# Side-chain chemistry of a minibinder against the response regulator ARR17

A surface that mixes glutamates with nonpolar side chains poses a chemical problem: a binder must cover the hydrophobic groups without leaving the neighbouring carboxylates stripped of water and unpaired. Such a site spans helices and loops of the two-component response regulator ARR17 from Geobacteraceae.

Target sequence, possibly one domain of the protein: MKSVKILLVEDNPDDEFLTTRILCKLGYSAIDVVHQGGEALEYLFGEETHNYSTAIPIKKPDVILLDMRMPLINGIEFLEAAHANLKTHEIPVIVISSSKQEKEVNRCIELGAKAFLNKPLDSIEIGRAIVDYCPNHP

The minibinder has 69 residues and meets the target with two helices.

Starting sequence: MSRRERRKERRRKILRILFRAALKDNKIFAKLFREAKSAGAPPEIQDFFEQLAGRAAALMLRFARKMRQ

The two are predicted to dock like this:
């Protein structure tokens, strides 16, 4: 089993199941799942609002797998927040999307995404992306 | 769409506007903090921008949480 800590941000239960299954087959067991961009921000920044400027993330994943289409707070808004934040901009983000629009891909890269993967997920592509971009990957 | 659902959607629209404003402020102050740190500015100036970025991030999270309610 691999020790890499993965945060999966995915609101669709079918896609969550499929992605988690692929990750488990690749040997990843430390997988936390959140279902909205706001939940992802709370996961990273915690719930402490009074001392937020000095807050260290309560949990710091080694990689974030981010779905772009989510209700309320979408993937672009999440990327903007994570890219701007002093404690989280170093965490690699791998975007997963059904979109093939070059404009959206370019925006994600501009906001610091390390890779953009299309659904349906290929286990080889996602495995390679995690290995390439996770700083503590053995 | 029911009257209750229309009120909830209008509330979410307002909260999204506020969320985006707080996100914009967070981006500005985080950038200013990084620039001040890189330039070797006095710690007081660095702390000032870091605190502003943190306050904006706290508002951002509060508005995001309220949208789920």
């Amino acid at each position: 089993m691999k020790s890499v800590k993965i945060l999966l941000v995915e609101d669709n239960p079918d896609d969550e199941f499929l992605t988690t299954r692929i990750l488990c087959k690749l040997g990843y067991s430390a997988i936390d799942v959140v279902h909205q961009g706001g939940e992802a921000l709370e996961y990273l920044f915690g719930e402490e609002t009074h001392n937020y400027s000095t807050a260290i993330p309560i949990k710091k994943p080694d990689v974030i797998l981010l779905d772009m289409r989510m209700p309320l707070i979408n993937g672009i808004e999440f990327l903007e927040a994570a890219h701007a934040n002093l404690k989280t901009h170093e965490i690699p983000v791998i975007v997963i999307s059904s979109s093939k629009q070059e404009k959206e891909v370019n925006r994600c890269i501009e906001l610091g995404a390390k890779a953009f993967l299309n659904k349906p997920l290929d286990s080889i592509e996602i495995g390679r992306a995690i290995v390439d971009y996770c700083p503590n990957h053995p | 769409m029911s009257r209750r659902e229309r009120r909830k959607e209008r509330r979410r629209k307002i909260l999204r506007i506020l969320f985006r404003a707080a996100l914009k402020d967070n981006k500005i102050f985080a950038k200013l903090f990084r620039e001040a740190k890189s330039a070797g500015a006095p710690p007081e100036i660095q702390d000032f921008f870091e605190q502003l970025a943190g306050r904006a991030a706290a508002l951002m999270l509060r508005f995001a949480r309220k949208m789920r309610q």

All structures are computed, and every change in binding described here is a prediction rather than a measurement. Each design is made from, and compared with, the best one so far, called the template. Replacements always refer to the binder.

## The edges of the interface

The first design combines R16K and A30N in helix 1 with G54N and R55E in helix 2, and predicted binding is greatly improved. Lys16 keeps the arginine's hydrogen bond to the backbone of target Leu72 and its salt bridge with Glu77. Asn30 rests against target Ala84 and Asn54 against target Tyr52, residues that their smaller predecessors only grazed. Position 55 has no lasting contact before or after. This comparison cannot apportion the credit, and all four replacements pass into the new template.

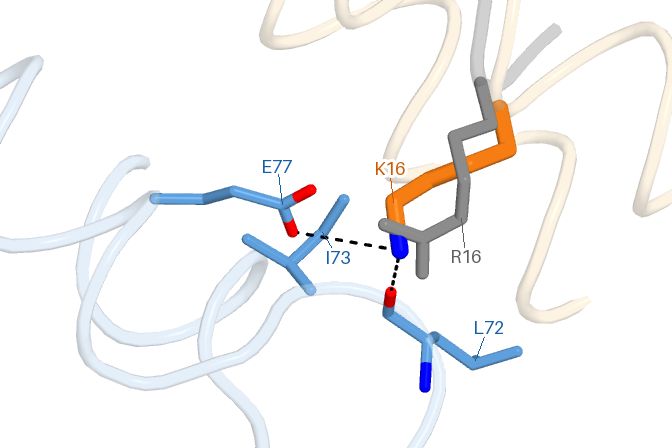
R16K beside target Leu72, Ile73 and Glu77, with the old side chain in gray, the new one in orange and target residues in blue. Only one of the repeated predictions is pictured each time, with dashes for its possible hydrogen bonds; a bond that most other predictions lack is treated as absent in the text.

With R68M, near the end of helix 2, the modelled interaction gets weaker. Arg68 lies against target Gln36 and pairs with Glu42. Methionine keeps the Gln36 contact and reaches target Leu72, but this nonpolar contact apparently does not repay the lost salt bridge. Arg68 is retained.

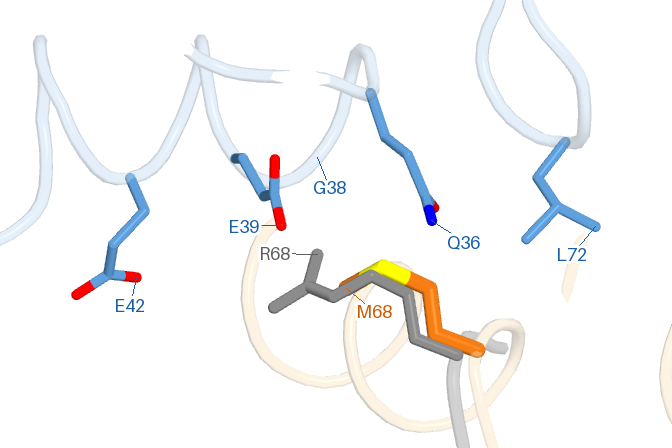
R68M with target Gln36, Glu42 and Leu72.

Making R12Y, F19K, K27Q and N30I together in helix 1 reduces predicted binding. The binder shifts to a different pose. Phe19 had covered target Leu41, Ile73 and Glu77, whereas Lys19 pairs with target Glu80, formerly the partner of Lys27. Tyr12 leaves target Leu72, Gln27 hydrogen-bonds to target His83, and Ile30 meets target Leu86 and His89. Placing a charge where a ring covered hydrophobic surface may drive the shift, although no replacement is isolated. None is kept.

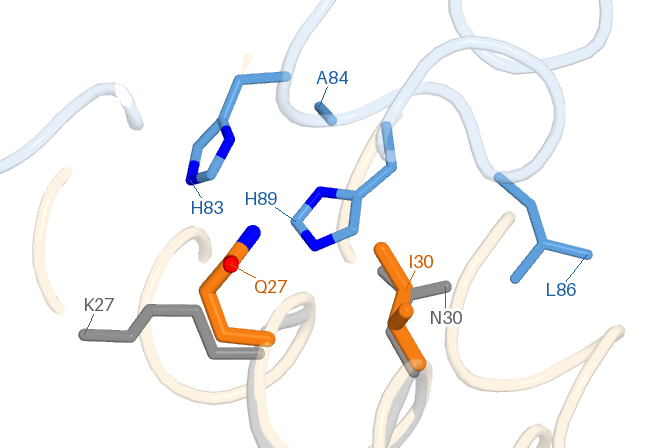
N30I and K27Q near target His83, Ala84, Leu86 and His89, with the old binder laid onto the new pose.

N30A restores the starting alanine, and the modelled interaction gets much weaker. Where Asn30 sat against target Ala84, alanine only brushes Ala84 and Leu86. Elsewhere, binder Leu23, Arg34 and Leu61 lose contact with target Glu77, Leu86 and Glu42, respectively, although binder Met60 gains target Ala81. This single reversal shows that the template depends on Asn30, which stays, and suggests that it contributed to the first design's gain.

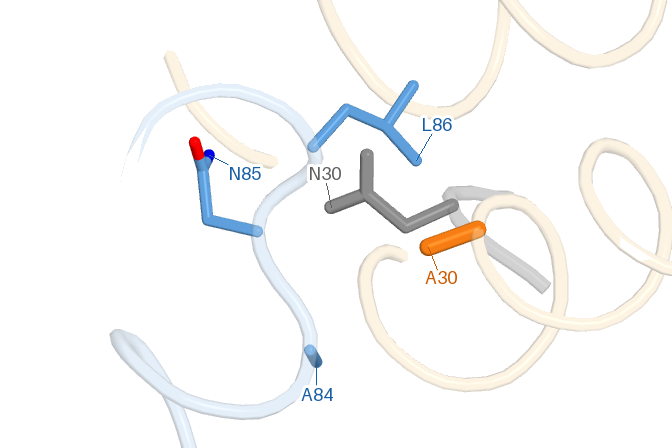
N30A with target Ala84, Asn85 and Leu86.

N54T, in helix 2, leaves predicted binding essentially unchanged. The contact moves from target Tyr52 to Thr49 in the same loop, so one small polar side chain seems to serve as well as the other. The template keeps Asn54.

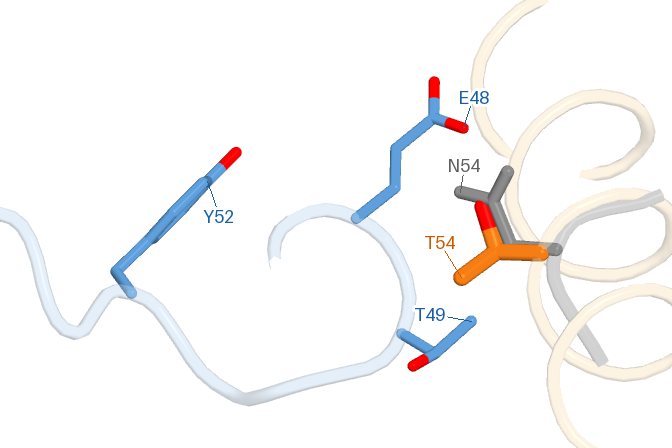
N54T with target Glu48, Thr49 and Tyr52.

## The central face and its charged flanks

Predicted binding falls sharply when L23R, K27Y, R34F and L61Y are combined. In the template, Leu23 lies on target Glu77, Glu80 and Ala81, and Leu61 on target Leu41 and Glu42. Lys27 pairs with target Glu80, while Arg34 hydrogen-bonds to the backbone of target Ala84. The design cannot be placed reliably on the target, so its contacts are unknown. Crowding at the leucine positions and loss of the polar links are both plausible causes, and the template stands.

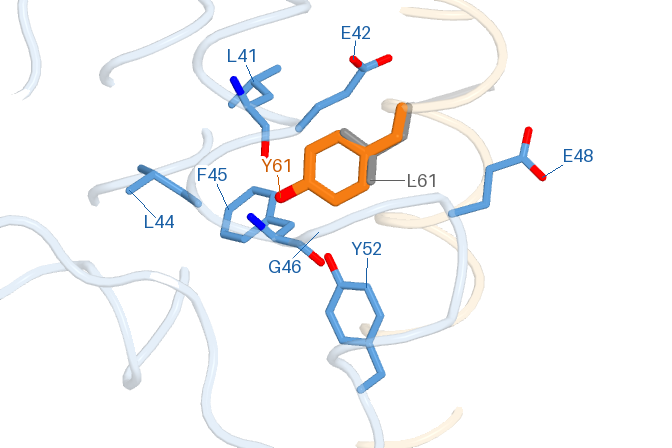
L61Y laid onto the earlier design's pose, near target Leu41, Glu42, Phe45 and Tyr52.

L23N alone makes the modelled interaction much weaker. Asparagine forms a hydrogen bond to target Glu80 but gives up the leucine's packing across Glu77, Glu80 and Ala81. The methylene groups of these glutamates and the methyl of the alanine offer a nonpolar surface, which probably suits a hydrocarbon better than an amide. Leu23 remains.

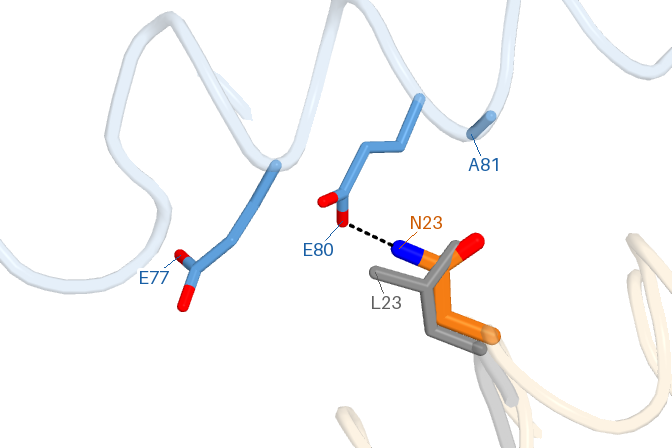
L23N with target Glu77, Glu80 and Ala81.

For R12N in helix 1 with A58I, R65T and R68K in helix 2, predicted binding is reduced. Arg65 and Arg68 both paired with target Glu42, and neither threonine nor the still-positive lysine does so. Asn12 scarcely reaches target Leu72, on which the arginine rested. Ile58 gains packing against target Thr49 and Tyr52, but the lost salt bridges may outweigh it. These replacements are not carried forward.

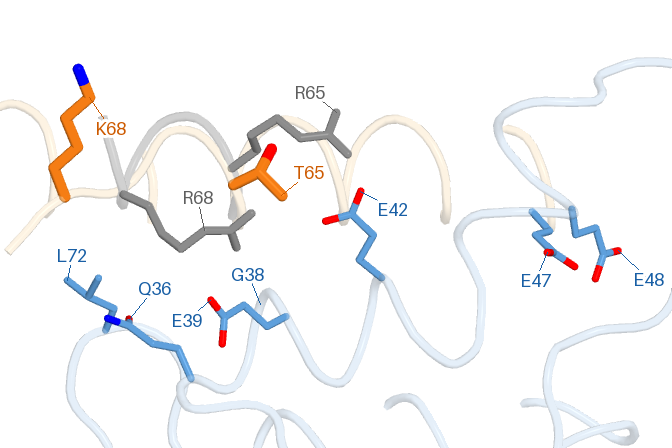
R68K and R65T with target Gln36, Glu39, Glu42, Glu47 and Leu72.

## Around target Ala84, Leu86 and Ile73

After F33L, in helix 1, the modelled interaction is about as strong as before. Leucine touches target Leu86 as phenylalanine did, which suggests that this contact does not require an aromatic ring. Phe33 stays in the template.

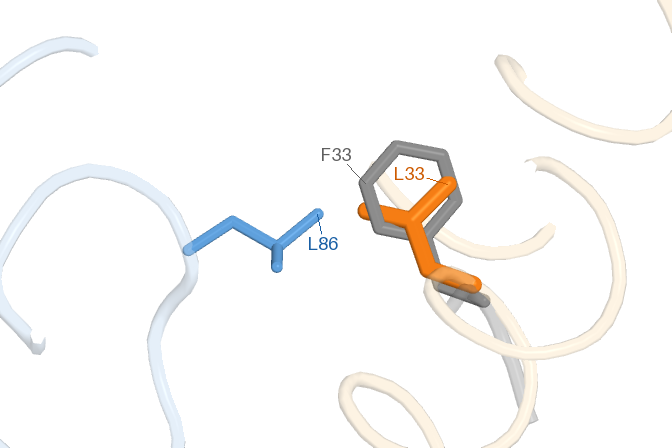
F33L with target Leu86.

A design carrying F19M, N30V, R62H and A64Y has greatly reduced predicted binding. In the template, Phe19 and Ala64 meet target Ile73 from different helices, Asn30 sits on target Ala84, and Arg62 pairs with target Glu48. No dependable arrangement of the new complex emerges. Tyrosine may be too large for the alanine's space, but the loss of Asn30 or Phe19 could also be responsible. The design is set aside.

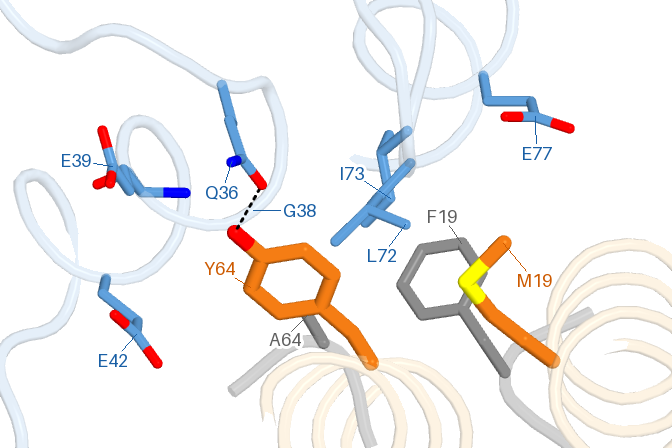
A64Y and F19M with target Glu42, Leu72, Ile73 and Glu77.

With N30Y, the modelled interaction gets far weaker. Tyrosine leaves target Ala84 to lie against Asn85 and Leu86, hydrogen-bonding to Asn85, while binder Phe19 and Leu23 both lose target Glu77. The large ring may gain its local contacts by displacing helix 1. Since alanine also fares poorly, this position seems to favor the intermediate size or the amide of asparagine, which is retained.

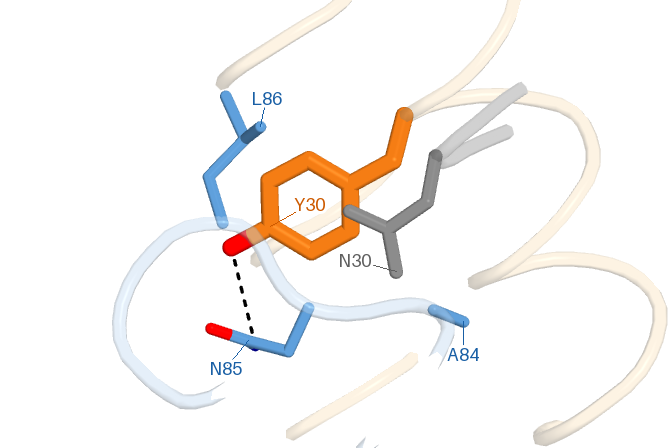
N30Y with target Ala84, Asn85 and Leu86.

R34W, a turn further along helix 1, makes no appreciable difference to predicted binding. Tryptophan keeps the contact with target Leu86 but lacks the arginine's hydrogen bond to the backbone of target Ala84. Either that bond contributes little or the broad indole ring compensates for it. The template keeps Arg34.

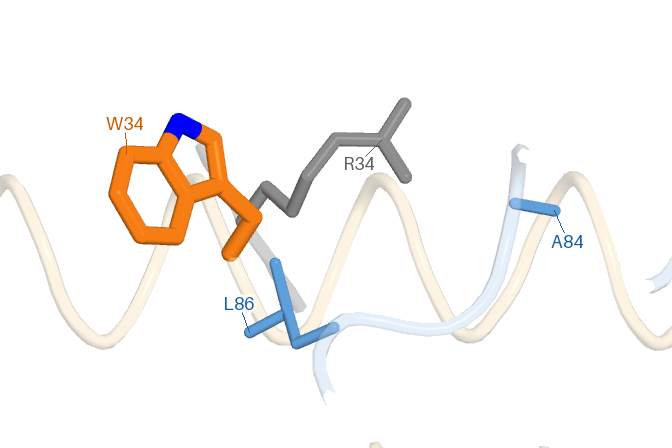
R34W with target Ala84 and Leu86.

## The nonpolar surface around target Leu41 and Phe45

Together, F19H, R20N, L23Y and A57N greatly reduce predicted binding. They remove the hydrocarbon side chains of Phe19 and Leu23, which span the target from Leu41 to Ala81, along with the charge that pairs Arg20 with target Glu77. Ala57 had no persistent contact. The position of the altered binder is too uncertain to interpret, although the result is consistent with the sensitivity seen for L23N. The template is unaltered.

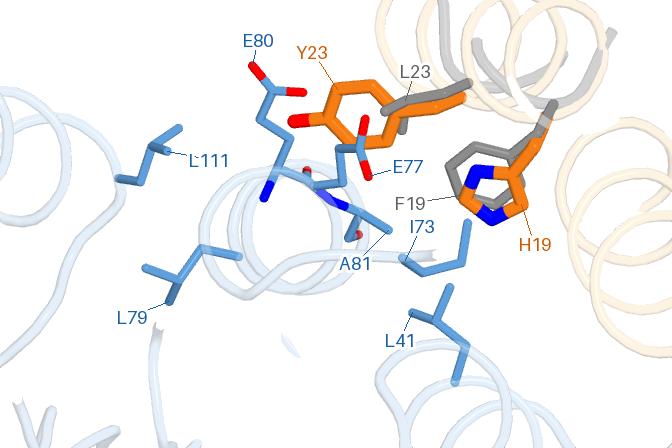
L23Y and F19H laid onto the earlier design's pose, near target Leu41, Ile73, Glu77, Glu80 and Ala81.

The modelled interaction gets much weaker with L61F, in helix 2. Leucine contacts target Leu41 and Glu42, whereas phenylalanine keeps Leu41 and trades Glu42 for Phe45 and Tyr52. Binder Leu23 also loses target Glu77. The contacts alone do not explain so large a loss, though the rigid ring may fit the available space less well. Leu61 is kept.

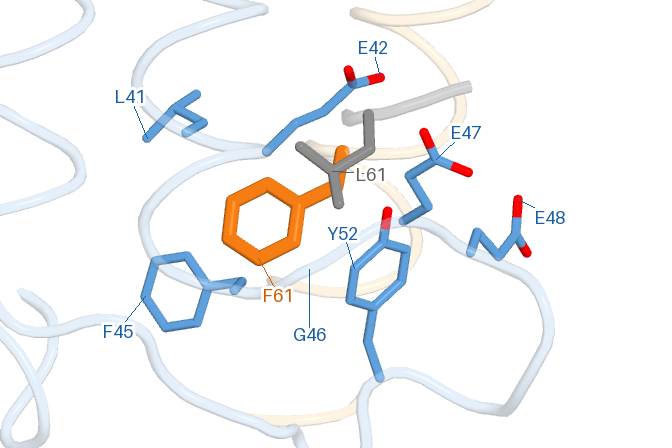
L61F with target Leu41, Glu42, Phe45 and Tyr52.

A57L, one turn earlier in helix 2, improves predicted binding. Alanine made no lasting contact in the template, but leucine reaches target Phe45, and binder Asn54 now also meets target Ile56. The longer aliphatic side chain probably fills unused space and shields part of the aromatic ring from water. This design becomes the template.

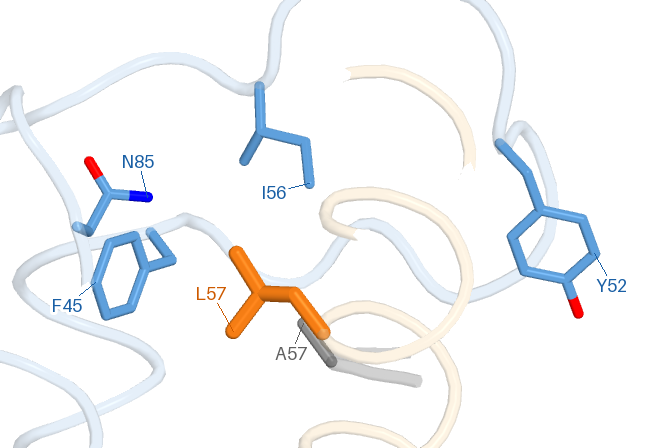
A57L with target Phe45, Tyr52, Ile56 and Asn85.

## The target's Glu80 helix and Glu48 loop

When L23I, K37S, L61A and R62Q are introduced, the modelled interaction gets far weaker. In the template, Lys37 only skims target Leu86 and Arg62 no longer has a stable partner, whereas Leu23 and Leu61 lie against the target's helices. The design has no well-defined binding mode. Branching close to the backbone at position 23 or a cavity at position 61 therefore seems the likelier cause, but neither is tested alone. None of the four is adopted.

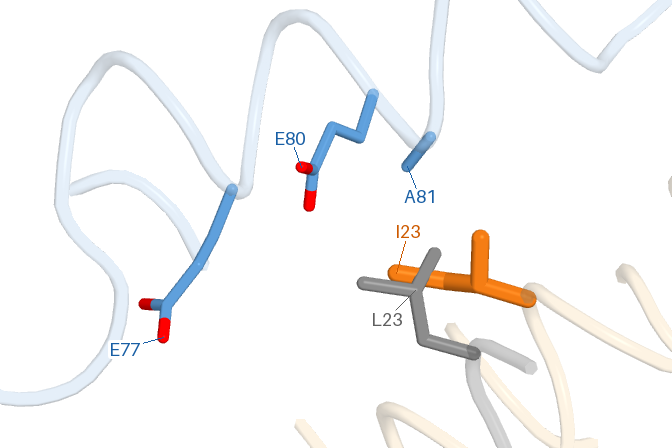
L23I with target Glu77, Glu80 and Ala81.

Predicted binding is reduced by the combination of L23M, R34Q, Q51N and A58R. Met23 keeps target Glu77 and Glu80 but misses Ala81, and Gln34 keeps target Leu86 without the backbone hydrogen bond to Ala84. Position 51 remains marginal, while Arg58 lies against target Glu48 instead of the alanine's partner, Tyr52. Binder Phe19 also loses target Glu77, and the salt bridge from Lys27 to target Glu80 disappears. Looser seating of helix 1 may account for the result, and the template stands.

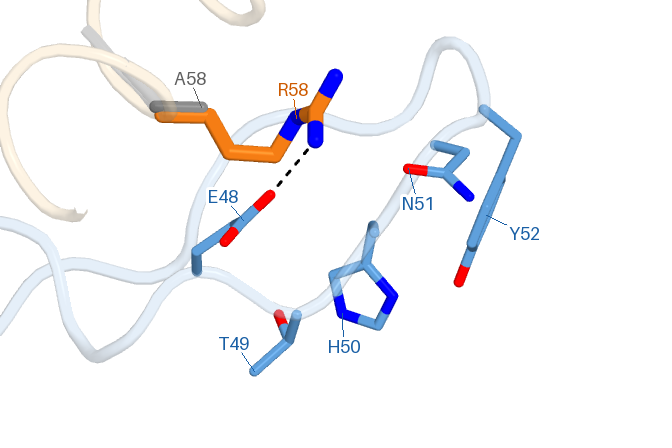
A58R with the target loop from Glu48 to Tyr52.

With R62H, in helix 2, predicted binding is effectively unchanged. Histidine touches and hydrogen-bonds to target Glu48, where the arginine had no consistent contact in this template. The new bond may be offset by the loss of a positive charge near an acidic loop. Arg62 is retained.

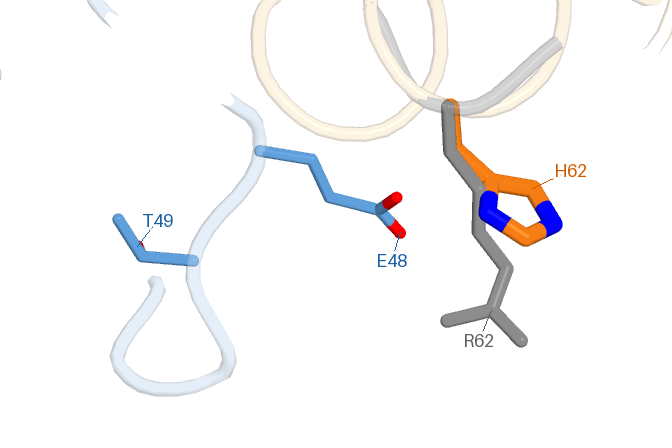
R62H with target Glu48 and Thr49.

## The interface as a whole

The best design carries R16K, A30N, G54N, R55E and A57L. Its predicted binding is greatly improved over the start, and its interface is modelled with confidence.

Final sequence: MSRRERRKERRRKILKILFRAALKDNKIFNKLFREAKSAGAPPEIQDFFEQLANEALALMLRFARKMRQ

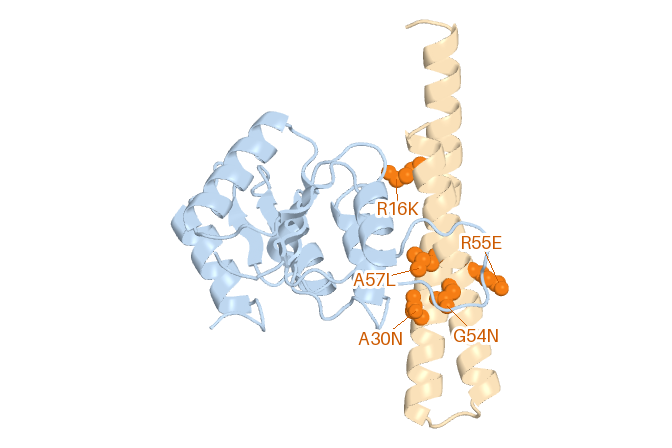
The whole final complex, with the target in pale blue, the binder in pale orange and side chains that differ from the start as orange spheres.

The predictions favor a closely fitted hydrophobic centre. On helix 1, Phe19 covers target Leu41 and Ile73, and Leu23 lies across target Glu77, Glu80 and Ala81. On helix 2, Leu57 reaches target Phe45, Leu61 meets target Leu41 and Glu42, and Ala64 and Met67 adjoin target Ile73. Single replacements support the three leucines, as well as Asn30 against target Ala84. The case for Phe19 and Ala64 rests on contacts and combined changes, and that for Met67 on contacts alone.

Around this centre, the predictions favor positive side chains facing the glutamates: Lys16 and Arg20 at target Glu77, Lys27 at target Glu80, and Arg65 and Arg68 at target Glu42. Of these, only Arg68 is tested alone. Binder positions 33, 34, 54 and 62 each tolerate the single replacement tried.

The changes to avoid, by these predictions, are a small polar residue at binder position 23, an aromatic ring at 61, a much smaller or larger side chain at 30, and loss of the salt bridge at 68. Added bulk improves predicted binding at position 57, where the template had no lasting contact, whereas a new hydrogen bond or aromatic contact does not help when it comes at the expense of the central packing.